The target is an Rv3235 family protein from Bifidobacterium pullorum.

Target sequence: MNSDGGHEIARGVVSDDGIIHIELSKDPVSYHIVRCLADGITSEQSRSLAISSCWLVCMCTDVIRGRQTTARLQRRVTGECLQRLETLAQLMQDHVRSHRGPEDRLRFLPVVPHKLIGMFVSATTLELSAYLTIGRTQRWANLVLRRIGGRWMCTVADIG

Starting nanobody, numbered sequentially along the chain: EVQLLESGGGLVQPGGSLRLSCAASGRTSSIFMMAWFRQAPGKERELVSEIFAGIDIYYADSVKGRFTISRDNSKNTLYLQMNSLKPEDTAVYYCNAETLRVPGFADYWGQGTLVTVSS

The two are predicted to dock like this:
């Protein structure tokens, strides 16, 4: 049961609101997920996917920045999504090696997620946007999660 | 920080059963994944089973149908019910938890519990 999203029936809109705690972070991450088009999805599942999305945004961003390898993503993203992330990570590495500038400094600042906004476009597909910061830089990331082979897999991770 | 303490290992005959427990304590509210890994003598540590974000459960092919992972959120305890044990299941079993952290991510590991399957 989502503590913040318990009033879902009024006016015909079904949505879930809640918070996610991050270790050593001052503020929790808020989420708002609409599931009007998704028969059978519960508030608990919606919260679980918000947690997954928060982790994915942070991990994918750190992979692209060269702070993490793709090893932890193997069961969480599709092969095509993984290949795109590896390509972006290589392009970022090549850029940094050939051009020294503010991007070098930003690589080491923590990714801080703040807000997730999502919609189940079906019982098997969640489209989600995440607002995050890296130092003073503001970014929106877009994710698509799909139910594949009994698991929720990230098929699109577009880090702003 | 999170602390993990496994229990329930021991010596059992082939075909027998054991139930492993992993009690999580400390700052557990940021845990989004808990898992069981194992390491047999001379082999690399391998993933046995995991619960990701409270919704997705994974089993390694070698244990599907024999092992069941579960979590009691009220006790912050992860379980692994191991049935139809084989000598190949002999290993030190480790509890693992992962949290989101600023900065980065944190992995926490228990000290391990030995399971021996032998005649």
């Amino acid at each position: 049961m989502n503590s913040d999203g318990g009033h879902e029936i009024a006016r015909g809109v079904v949505s879930d609101d809640g918070i996610i705690h991050i270790e050593l972070s001052k503020d929790p991450v808020s989420y708002h997920i609409v599931r009007c088009l998704a028969d059978g999805i519960t508030s608990e599942q919606s919260r679980s996917l918000a947690i997954s999305s928060c982790w994915l945004v942070c991990m994918c961003t750190d992979v692209i920045r060269g702070r993490q390898t793709t090893a932890r993503l193997q069961r969480r993203v599709t092969g095509e999504c993984l290949q795109r992330l590896e390509t972006l990570a290589q392009l970022m590495q090549d850029h940094v090696r050939s051009h020294r500038g503010p991007e070098d400094r930003l690589r080491f600042l923590p990714v801080v997620p703040h807000k997730l906004i999502g919609m189940f476009v079906s019982a098997t597909t969640l489209e989600l946007s995440a607002y995050l910061t890296i130092g003073r830089t503001q970014r929106w990331a877009n994710l698509v999660l799909r139910r594949i082979g009994g698991r929720w897999m990230c098929t699109v991770a577009d880090i702003g | 920080e999170v602390q993990l303490l496994e229990s329930g290992g021991g010596l059992v005959q082939p075909g027998g059963s054991l139930r492993l427990s992993c009690a999580a304590s400390g700052r557990t509210s940021s845990i989004f994944m808990m898992a069981w890994f194992r390491q047999a003598p001379g082999k690399e540590r391998e993933l046995v089973s995991e619960i990701f974000a409270g919704i997705d459960i994974y089993y390694a092919d070698s244990v599907k149908g024999r092992f069941t992972i579960s979590r009691d959120n009220s006790k912050n305890t992860l379980y692994l019910q191991m049935n139809s044990l084989k000598p190949e299941d002999t290993a030190v079993y480790y509890c693992n938890a992962e949290t989101l952290r600023v900065p980065g991510f944190a992995d926490y590991w228990g000290q391990g519990t030995l399971v021996t399957v032998s005649s």

All structures and binding effects described here are predicted by computation, and none has been measured in a laboratory.

## Mutant 1: p.Gly54Gln

Gly54, in the binder's CDR2 loop, only grazes target Ser48. Should p.Gly54Gln go into the affinity-maturation round?

Prediction: Optional; binding seems unaffected.

Glutamine also just brushes Ser48, so its extra length appears to find nothing useful. The parent, meaning the best design so far, remains the starting nanobody.

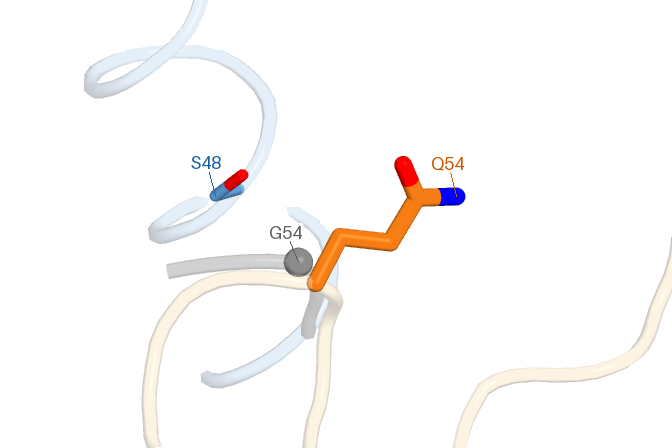
The p.Gly54Gln site beside target Ser48, with the old residue in gray, the new side chain in orange and the target in blue. Here and below, any dashes link polar atoms that lie close in one sampled model; only those that persist from model to model count as bonds in the text.

## Mutant 2: p.Glu50Ser

Binder Glu50, in CDR2, forms salt bridges with target Arg75 and Arg76. True or false: relative to the parent, p.Glu50Ser would favor binding.

Prediction: False; binding would be about the same.

Serine makes no lasting target contact, and binder Asp56 loses its hydrogen bond to the backbone of target Trp152. The contacts do not explain why these losses are tolerated. Glu50 stays.

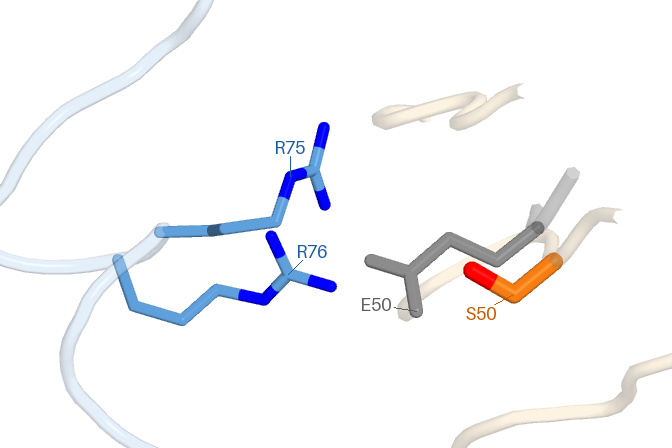
The p.Glu50Ser substitution with target Arg75 and Arg76.

## Mutant 3: p.Phe32Trp

Phe32, in the binder's CDR1, rests against Trp55 on a target helix. Where would you sort p.Phe32Trp: stronger binder, weaker binder or no change?

Prediction: Weaker binder.

Tryptophan still meets Trp55, but binder Ser30 loses its hydrogen bond to the backbone of target His21. The larger ring may push CDR1 out of position. The parent is kept.

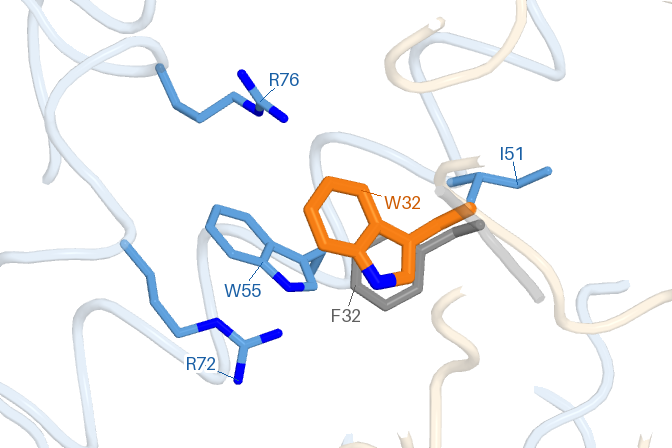
The p.Phe32Trp substitution among target Ile51, Trp55, Arg72 and Arg76.

## Mutant 4: p.Asp107Asn

Asp107, in the binder's CDR3, makes a salt bridge with target Arg72. What is the expected binding outcome of p.Asp107Asn?

Prediction: Probably improved binding.

The neutral asparagine has no steady target partner, while binder Val102 shifts from target Pro110 to Val112. Binder Glu98 already pairs with Arg72, so a second acid may have added little, and removing it may let the loop settle differently. This mutant becomes the parent.

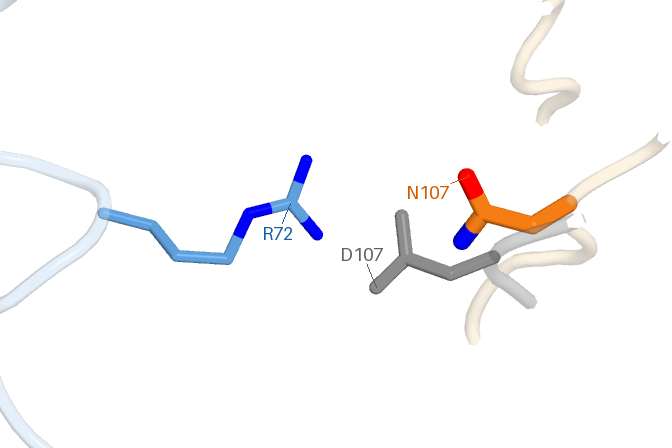
The p.Asp107Asn substitution near target Arg72.

## Mutant 5: p.Glu50Ala

Binder Glu50 still pairs with target Arg75 and Arg76. Might the p.Glu50Ala mutant be expected to bind more poorly?

Prediction: Yes, poorer binding is expected.

Alanine loses the salt bridges. Binder Phe52 also leaves target Trp55, and binder Val102 leaves target Val112, despite new packing elsewhere on target Ser48 and Ser52. Because serine was tolerated, lost charge cannot be the whole explanation: polarity may matter here, or the changed parent may be less forgiving. Glu50 is retained.

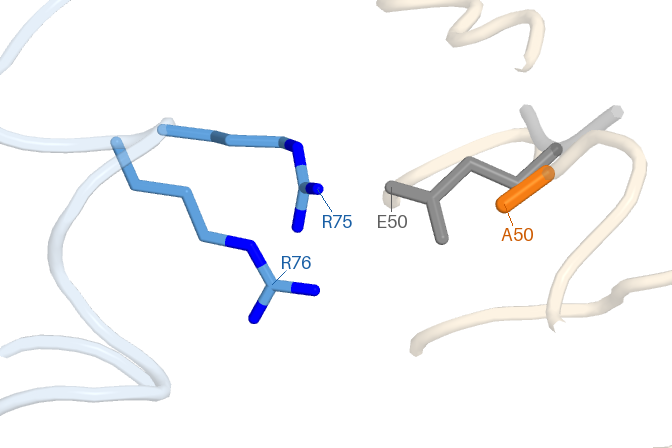
The p.Glu50Ala substitution with target Arg75 and Arg76.

## Mutant 6: p.Glu50Lys and p.Leu100Gln

While binder Glu50 engages target Arg75 and Arg76, Leu100 in CDR3 nestles against target Ile22, Cys54 and Trp55 and hydrogen-bonds, backbone to backbone, with Glu23. A basic question: what do p.Glu50Lys and p.Leu100Gln together do to affinity?

Prediction: They reduce it sharply.

No reliable bound arrangement emerges, so the new contacts are unknown. Lysine would plausibly repel the arginines, and glutamine would put a polar amide in a hydrophobic patch, but their effects cannot be separated. Neither is kept.

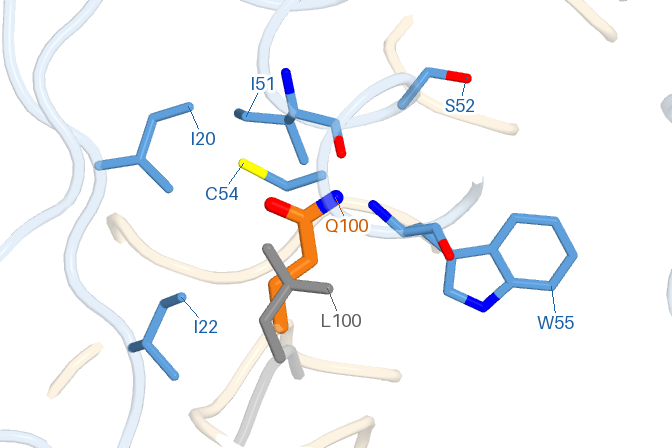
The p.Leu100Gln substitution, with the mutant overlaid on the parent's pose, near target Ile22, Cys54 and Trp55.

## Mutant 7: p.Ser30Ile

Binder Ser30, in CDR1, hydrogen-bonds to the backbone of target His21. Does p.Ser30Ile belong in the affinity-maturation round?

Prediction: Optional; binding looks much the same.

Isoleucine replaces that bond with packing against target His21 and Glu23. Binder Leu100 gains target Cys58, while binder Ser29, Thr99 and Val102 lose some packing along target residues 21 to 23. Gains and losses may cancel, and the parent stands.

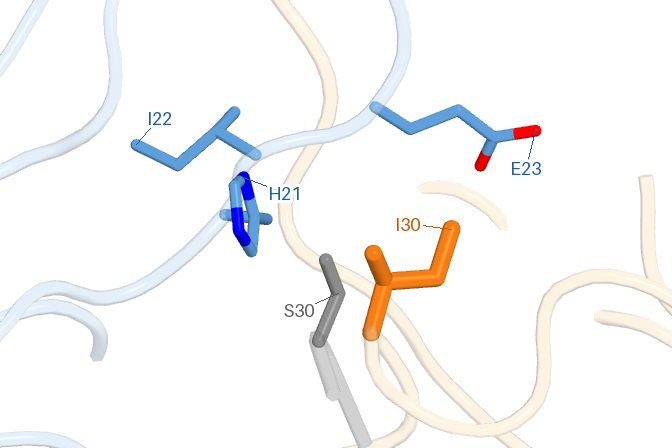
The p.Ser30Ile substitution beside target His21, Ile22 and Glu23.

## Mutant 8: p.Ile55Gly

Binder Ile55, in CDR2, lies against target Ser48, Leu49 and Trp152. True or false: p.Ile55Gly would favor binding relative to the parent.

Prediction: False; it would disfavor binding.

Glycine holds none of these contacts. Binder Ser29 and Ser30 also lose their packing and hydrogen bond, respectively, with target His21, and binder Phe52 leaves target Trp55. The branched hydrophobic side chain probably anchors CDR2 and helps seat the wider interface. Ile55 stays.

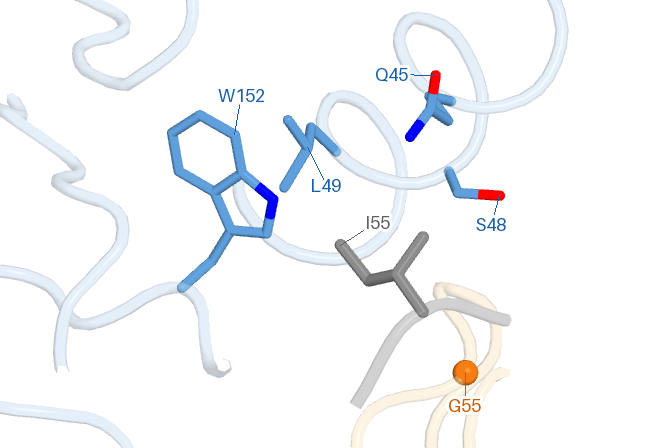
The p.Ile55Gly substitution with target Gln45, Ser48, Leu49 and Trp152.

## Mutant 9: p.Thr99Ser

Binder Thr99, in CDR3, touches target Glu23 and hydrogen-bonds to it. Which bin fits p.Thr99Ser: stronger binder, weaker binder or no change?

Prediction: Stronger binder.

Serine keeps both interactions, so the contacts do not account for the gain. Perhaps the hydroxyl sits more comfortably without threonine's methyl group. Ser99 joins Asn107 in the parent.

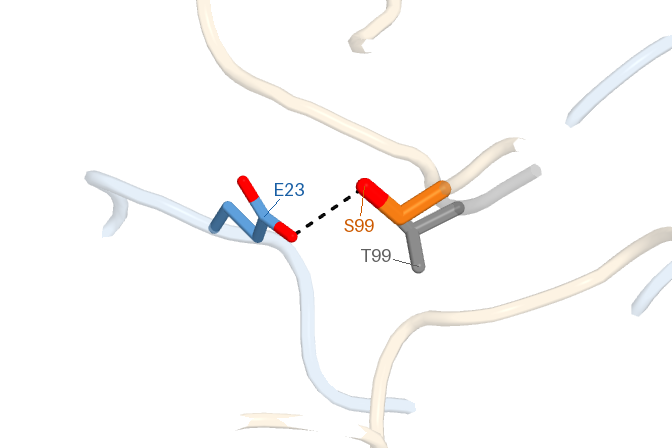
The p.Thr99Ser substitution next to target Glu23.

## Mutant 10: p.Tyr58Phe and p.Arg101Leu

Binder Tyr58, in CDR2, leans on target Arg75, and Arg101, in CDR3, lies along target Glu23 and Leu24. What binding outcome would you expect from p.Tyr58Phe with p.Arg101Leu?

Prediction: Probably greatly diminished binding.

Both new residues keep the same partners, though binder Ser99 loses its packing with target Glu23, as does binder Val102 with target Val112. These changes seem small for such a drop. Removing a positive charge near Glu23 could matter, as could losing the tyrosine hydroxyl, but neither is tested alone. Both substitutions are dropped.

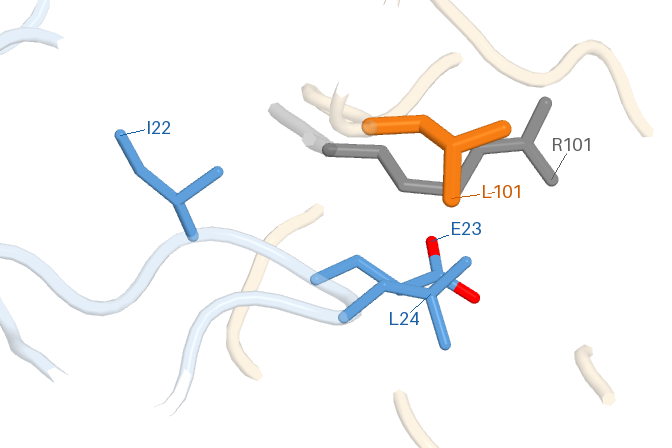
The p.Arg101Leu substitution alongside target Ile22, Glu23 and Leu24.

## Mutant 11: p.Phe52Asp and p.Leu100Phe

Binder Phe52, in CDR2, contacts target Ser52, Trp55 and Arg76. Binder Leu100 touches target Ile22 and Trp55 and shares a backbone hydrogen bond with Glu23. Might a mutant carrying p.Phe52Asp and p.Leu100Phe bind more poorly?

Prediction: Yes, it should bind less well.

Aspartate hydrogen-bonds to target Ser52 and forms a salt bridge with Arg76, but gives up Trp55. The new phenylalanine keeps leucine's contacts and adds target Ile20, Ile51 and Cys54, while binder Val102 leaves target Ser25. Added contacts need not help: burying a charge or crowding the patch could cost more than they return. The parent is unchanged.

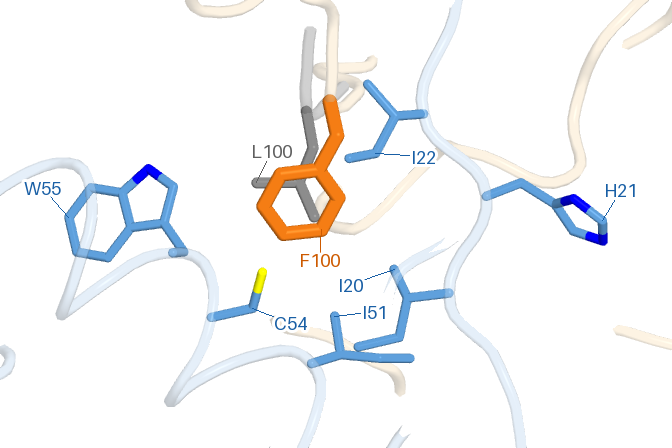
The p.Leu100Phe substitution among target Ile20, Ile22, Ile51, Cys54 and Trp55.

## Mutant 12: p.Phe32Val and p.Ile57Thr

Binder Phe32 rests on target Trp55, whereas Ile57, in CDR2, only skims target Arg151. Simply put, what do p.Phe32Val and p.Ile57Thr do to affinity?

Prediction: Together they raise it.

Valine meets both Ile51 and Trp55 of the target, and binder Glu98 gains a hydrogen bond to that tryptophan. Threonine still hardly reaches Arg151. A smaller residue 32 may fit the helix better, consistent with tryptophan's poor showing, but a more polar residue 57 could also contribute. Both enter the parent.

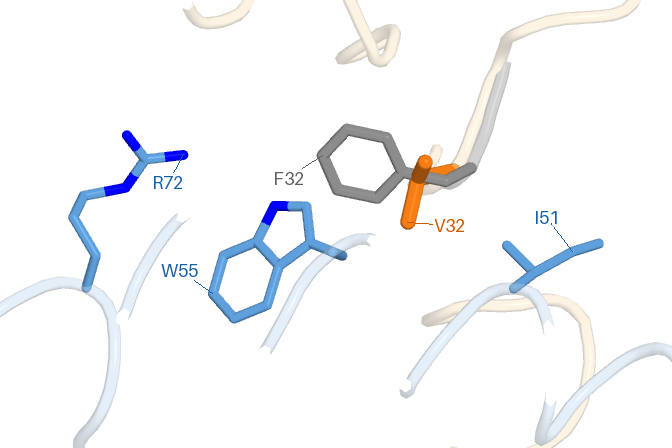
The p.Phe32Val substitution with target Ile51, Trp55 and Arg72.

## Mutant 13: p.Val102Leu

Binder Val102, in CDR3, contacts target Ile22, Ser25 and Val112, and its backbone hydrogen-bonds to that of Glu23. Is p.Val102Leu worth taking into affinity maturation?

Prediction: Optional; binding appears essentially unchanged.

Leucine drops Ile22 but preserves the rest. The backbone bond needs no particular side chain, which may explain why either aliphatic residue serves. The parent keeps valine.

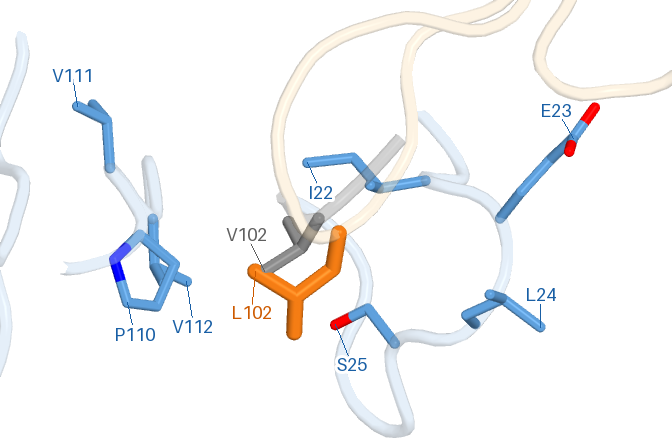
The p.Val102Leu substitution near target Ile22, Glu23, Ser25 and Val112.

## Mutant 14: p.Thr57Ile and p.Phe105Leu

Binder Thr57 brushes target Arg151, and Phe105, in CDR3, covers Trp55, Cys58 and Met59 on the target helix. True or false: p.Thr57Ile with p.Phe105Leu would favor binding.

Prediction: False; the pair would weaken it.

The restored isoleucine remains marginal, and leucine reaches only Trp55. Binder Ala53 gains packing on target Ser48, but CDR1 loses contacts with target His21 and Ile22. Reduced coverage of the helix is a plausible cause, although the reversion at 57 may share the blame. Neither is carried forward.

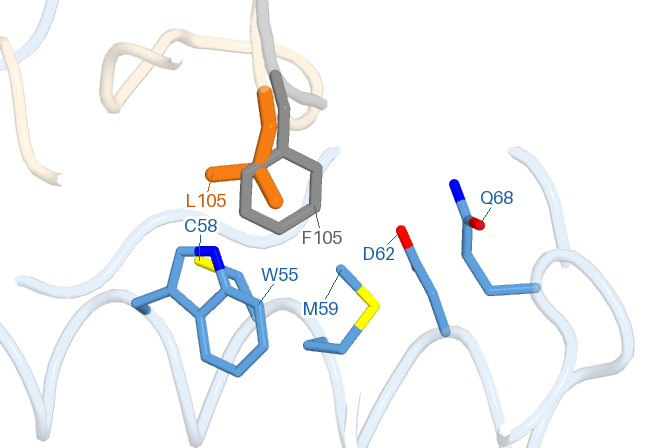
The p.Phe105Leu substitution facing target Trp55, Cys58 and Met59.

## Mutant 15: p.Pro103Leu

Binder Pro103, in CDR3, sits against Pro110 in a target loop. How would you classify p.Pro103Leu: stronger binder, weaker binder or no change?

Prediction: No appreciable change.

Leucine touches target Leu109 as well as Pro110. Binder Arg101 gains a salt bridge with target Glu23, and binder Val102 trades target Ile22 for Leu24 and Pro110. The added contacts bring no evident benefit, so proline stays.

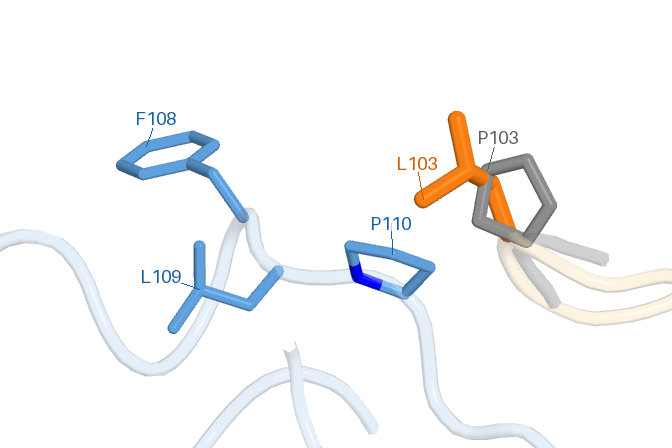
The p.Pro103Leu substitution beside target Phe108, Leu109 and Pro110.

## Mutant 16: p.Ile55Gly and p.Pro103Gly

In this parent, binder Ile55 contacts target Gln45, Ser48, Leu49 and Trp152, and binder Pro103 meets target Pro110. What is the expected outcome of combining p.Ile55Gly and p.Pro103Gly?

Prediction: Probably diminished binding.

Binder Gly55 has no stable partner, and Gly103 only grazes target Arg67, Pro110 and Val111. Among other shifts, binder Asp56 stops packing against target Trp152, while binder Arg101 gains a salt bridge with target Glu23. Since p.Ile55Gly alone hurt an earlier parent, it may suffice to explain this result. Neither substitution is kept.

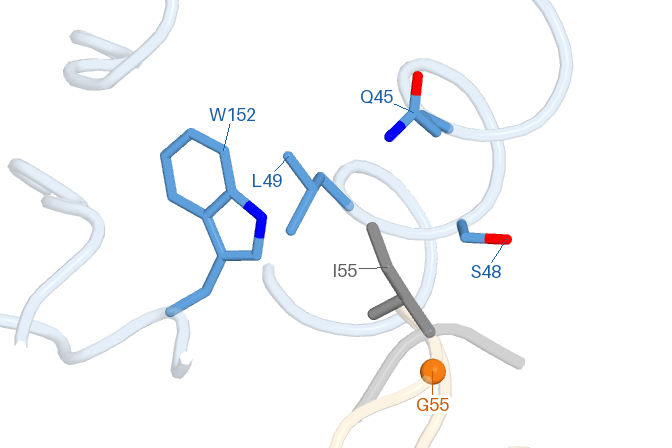
The p.Ile55Gly site in this mutant, with target Gln45, Ser48, Leu49 and Trp152.

## What the target asks of a binder

The best design overall carries p.Phe32Val, p.Ile57Thr, p.Thr99Ser and p.Asp107Asn. Its interface is modelled with confidence, and it is predicted to bind far better than the starting nanobody.

Final sequence: EVQLLESGGGLVQPGGSLRLSCAASGRTSSIVMMAWFRQAPGKERELVSEIFAGIDTYYADSVKGRFTISRDNSKNTLYLQMNSLKPEDTAVYYCNAESLRVPGFANYWGQGTLVTVSS

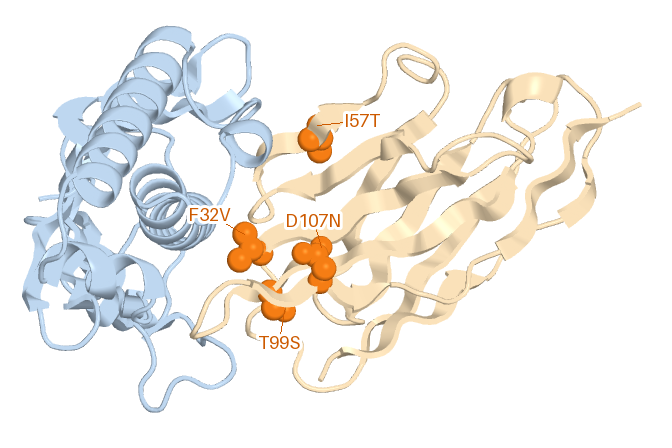
The whole final complex, with the target pale blue, the binder pale orange and side chains that differ from the start as orange spheres.

The predictions favor hydrophobic coverage of the helix around target Trp55, supplied by binder Val32, Phe52, Leu100 and Phe105, although the support for these comes largely from paired substitutions. Binder Ile55 provides a branched anchor against target Leu49 and Trp152. Around target Glu23, the favored binder offers backbone hydrogen bonds from positions 100 and 102, a small hydroxyl side chain at 99 and arginine at 101. It keeps acids at 50, 56 and 98 facing target arginines and tyrosine at 58, but fares better with neutral asparagine at 107.

Binder positions 30, 54, 102 and 103 tolerate the single substitutions tried. The predictions argue against tryptophan at 32, alanine at 50 and glycine at 55, and against pairing Asp52 with Phe100 or Ile57 with Leu105. They most strongly disfavor a binder combining Lys50 with Gln100, or Phe58 with Leu101.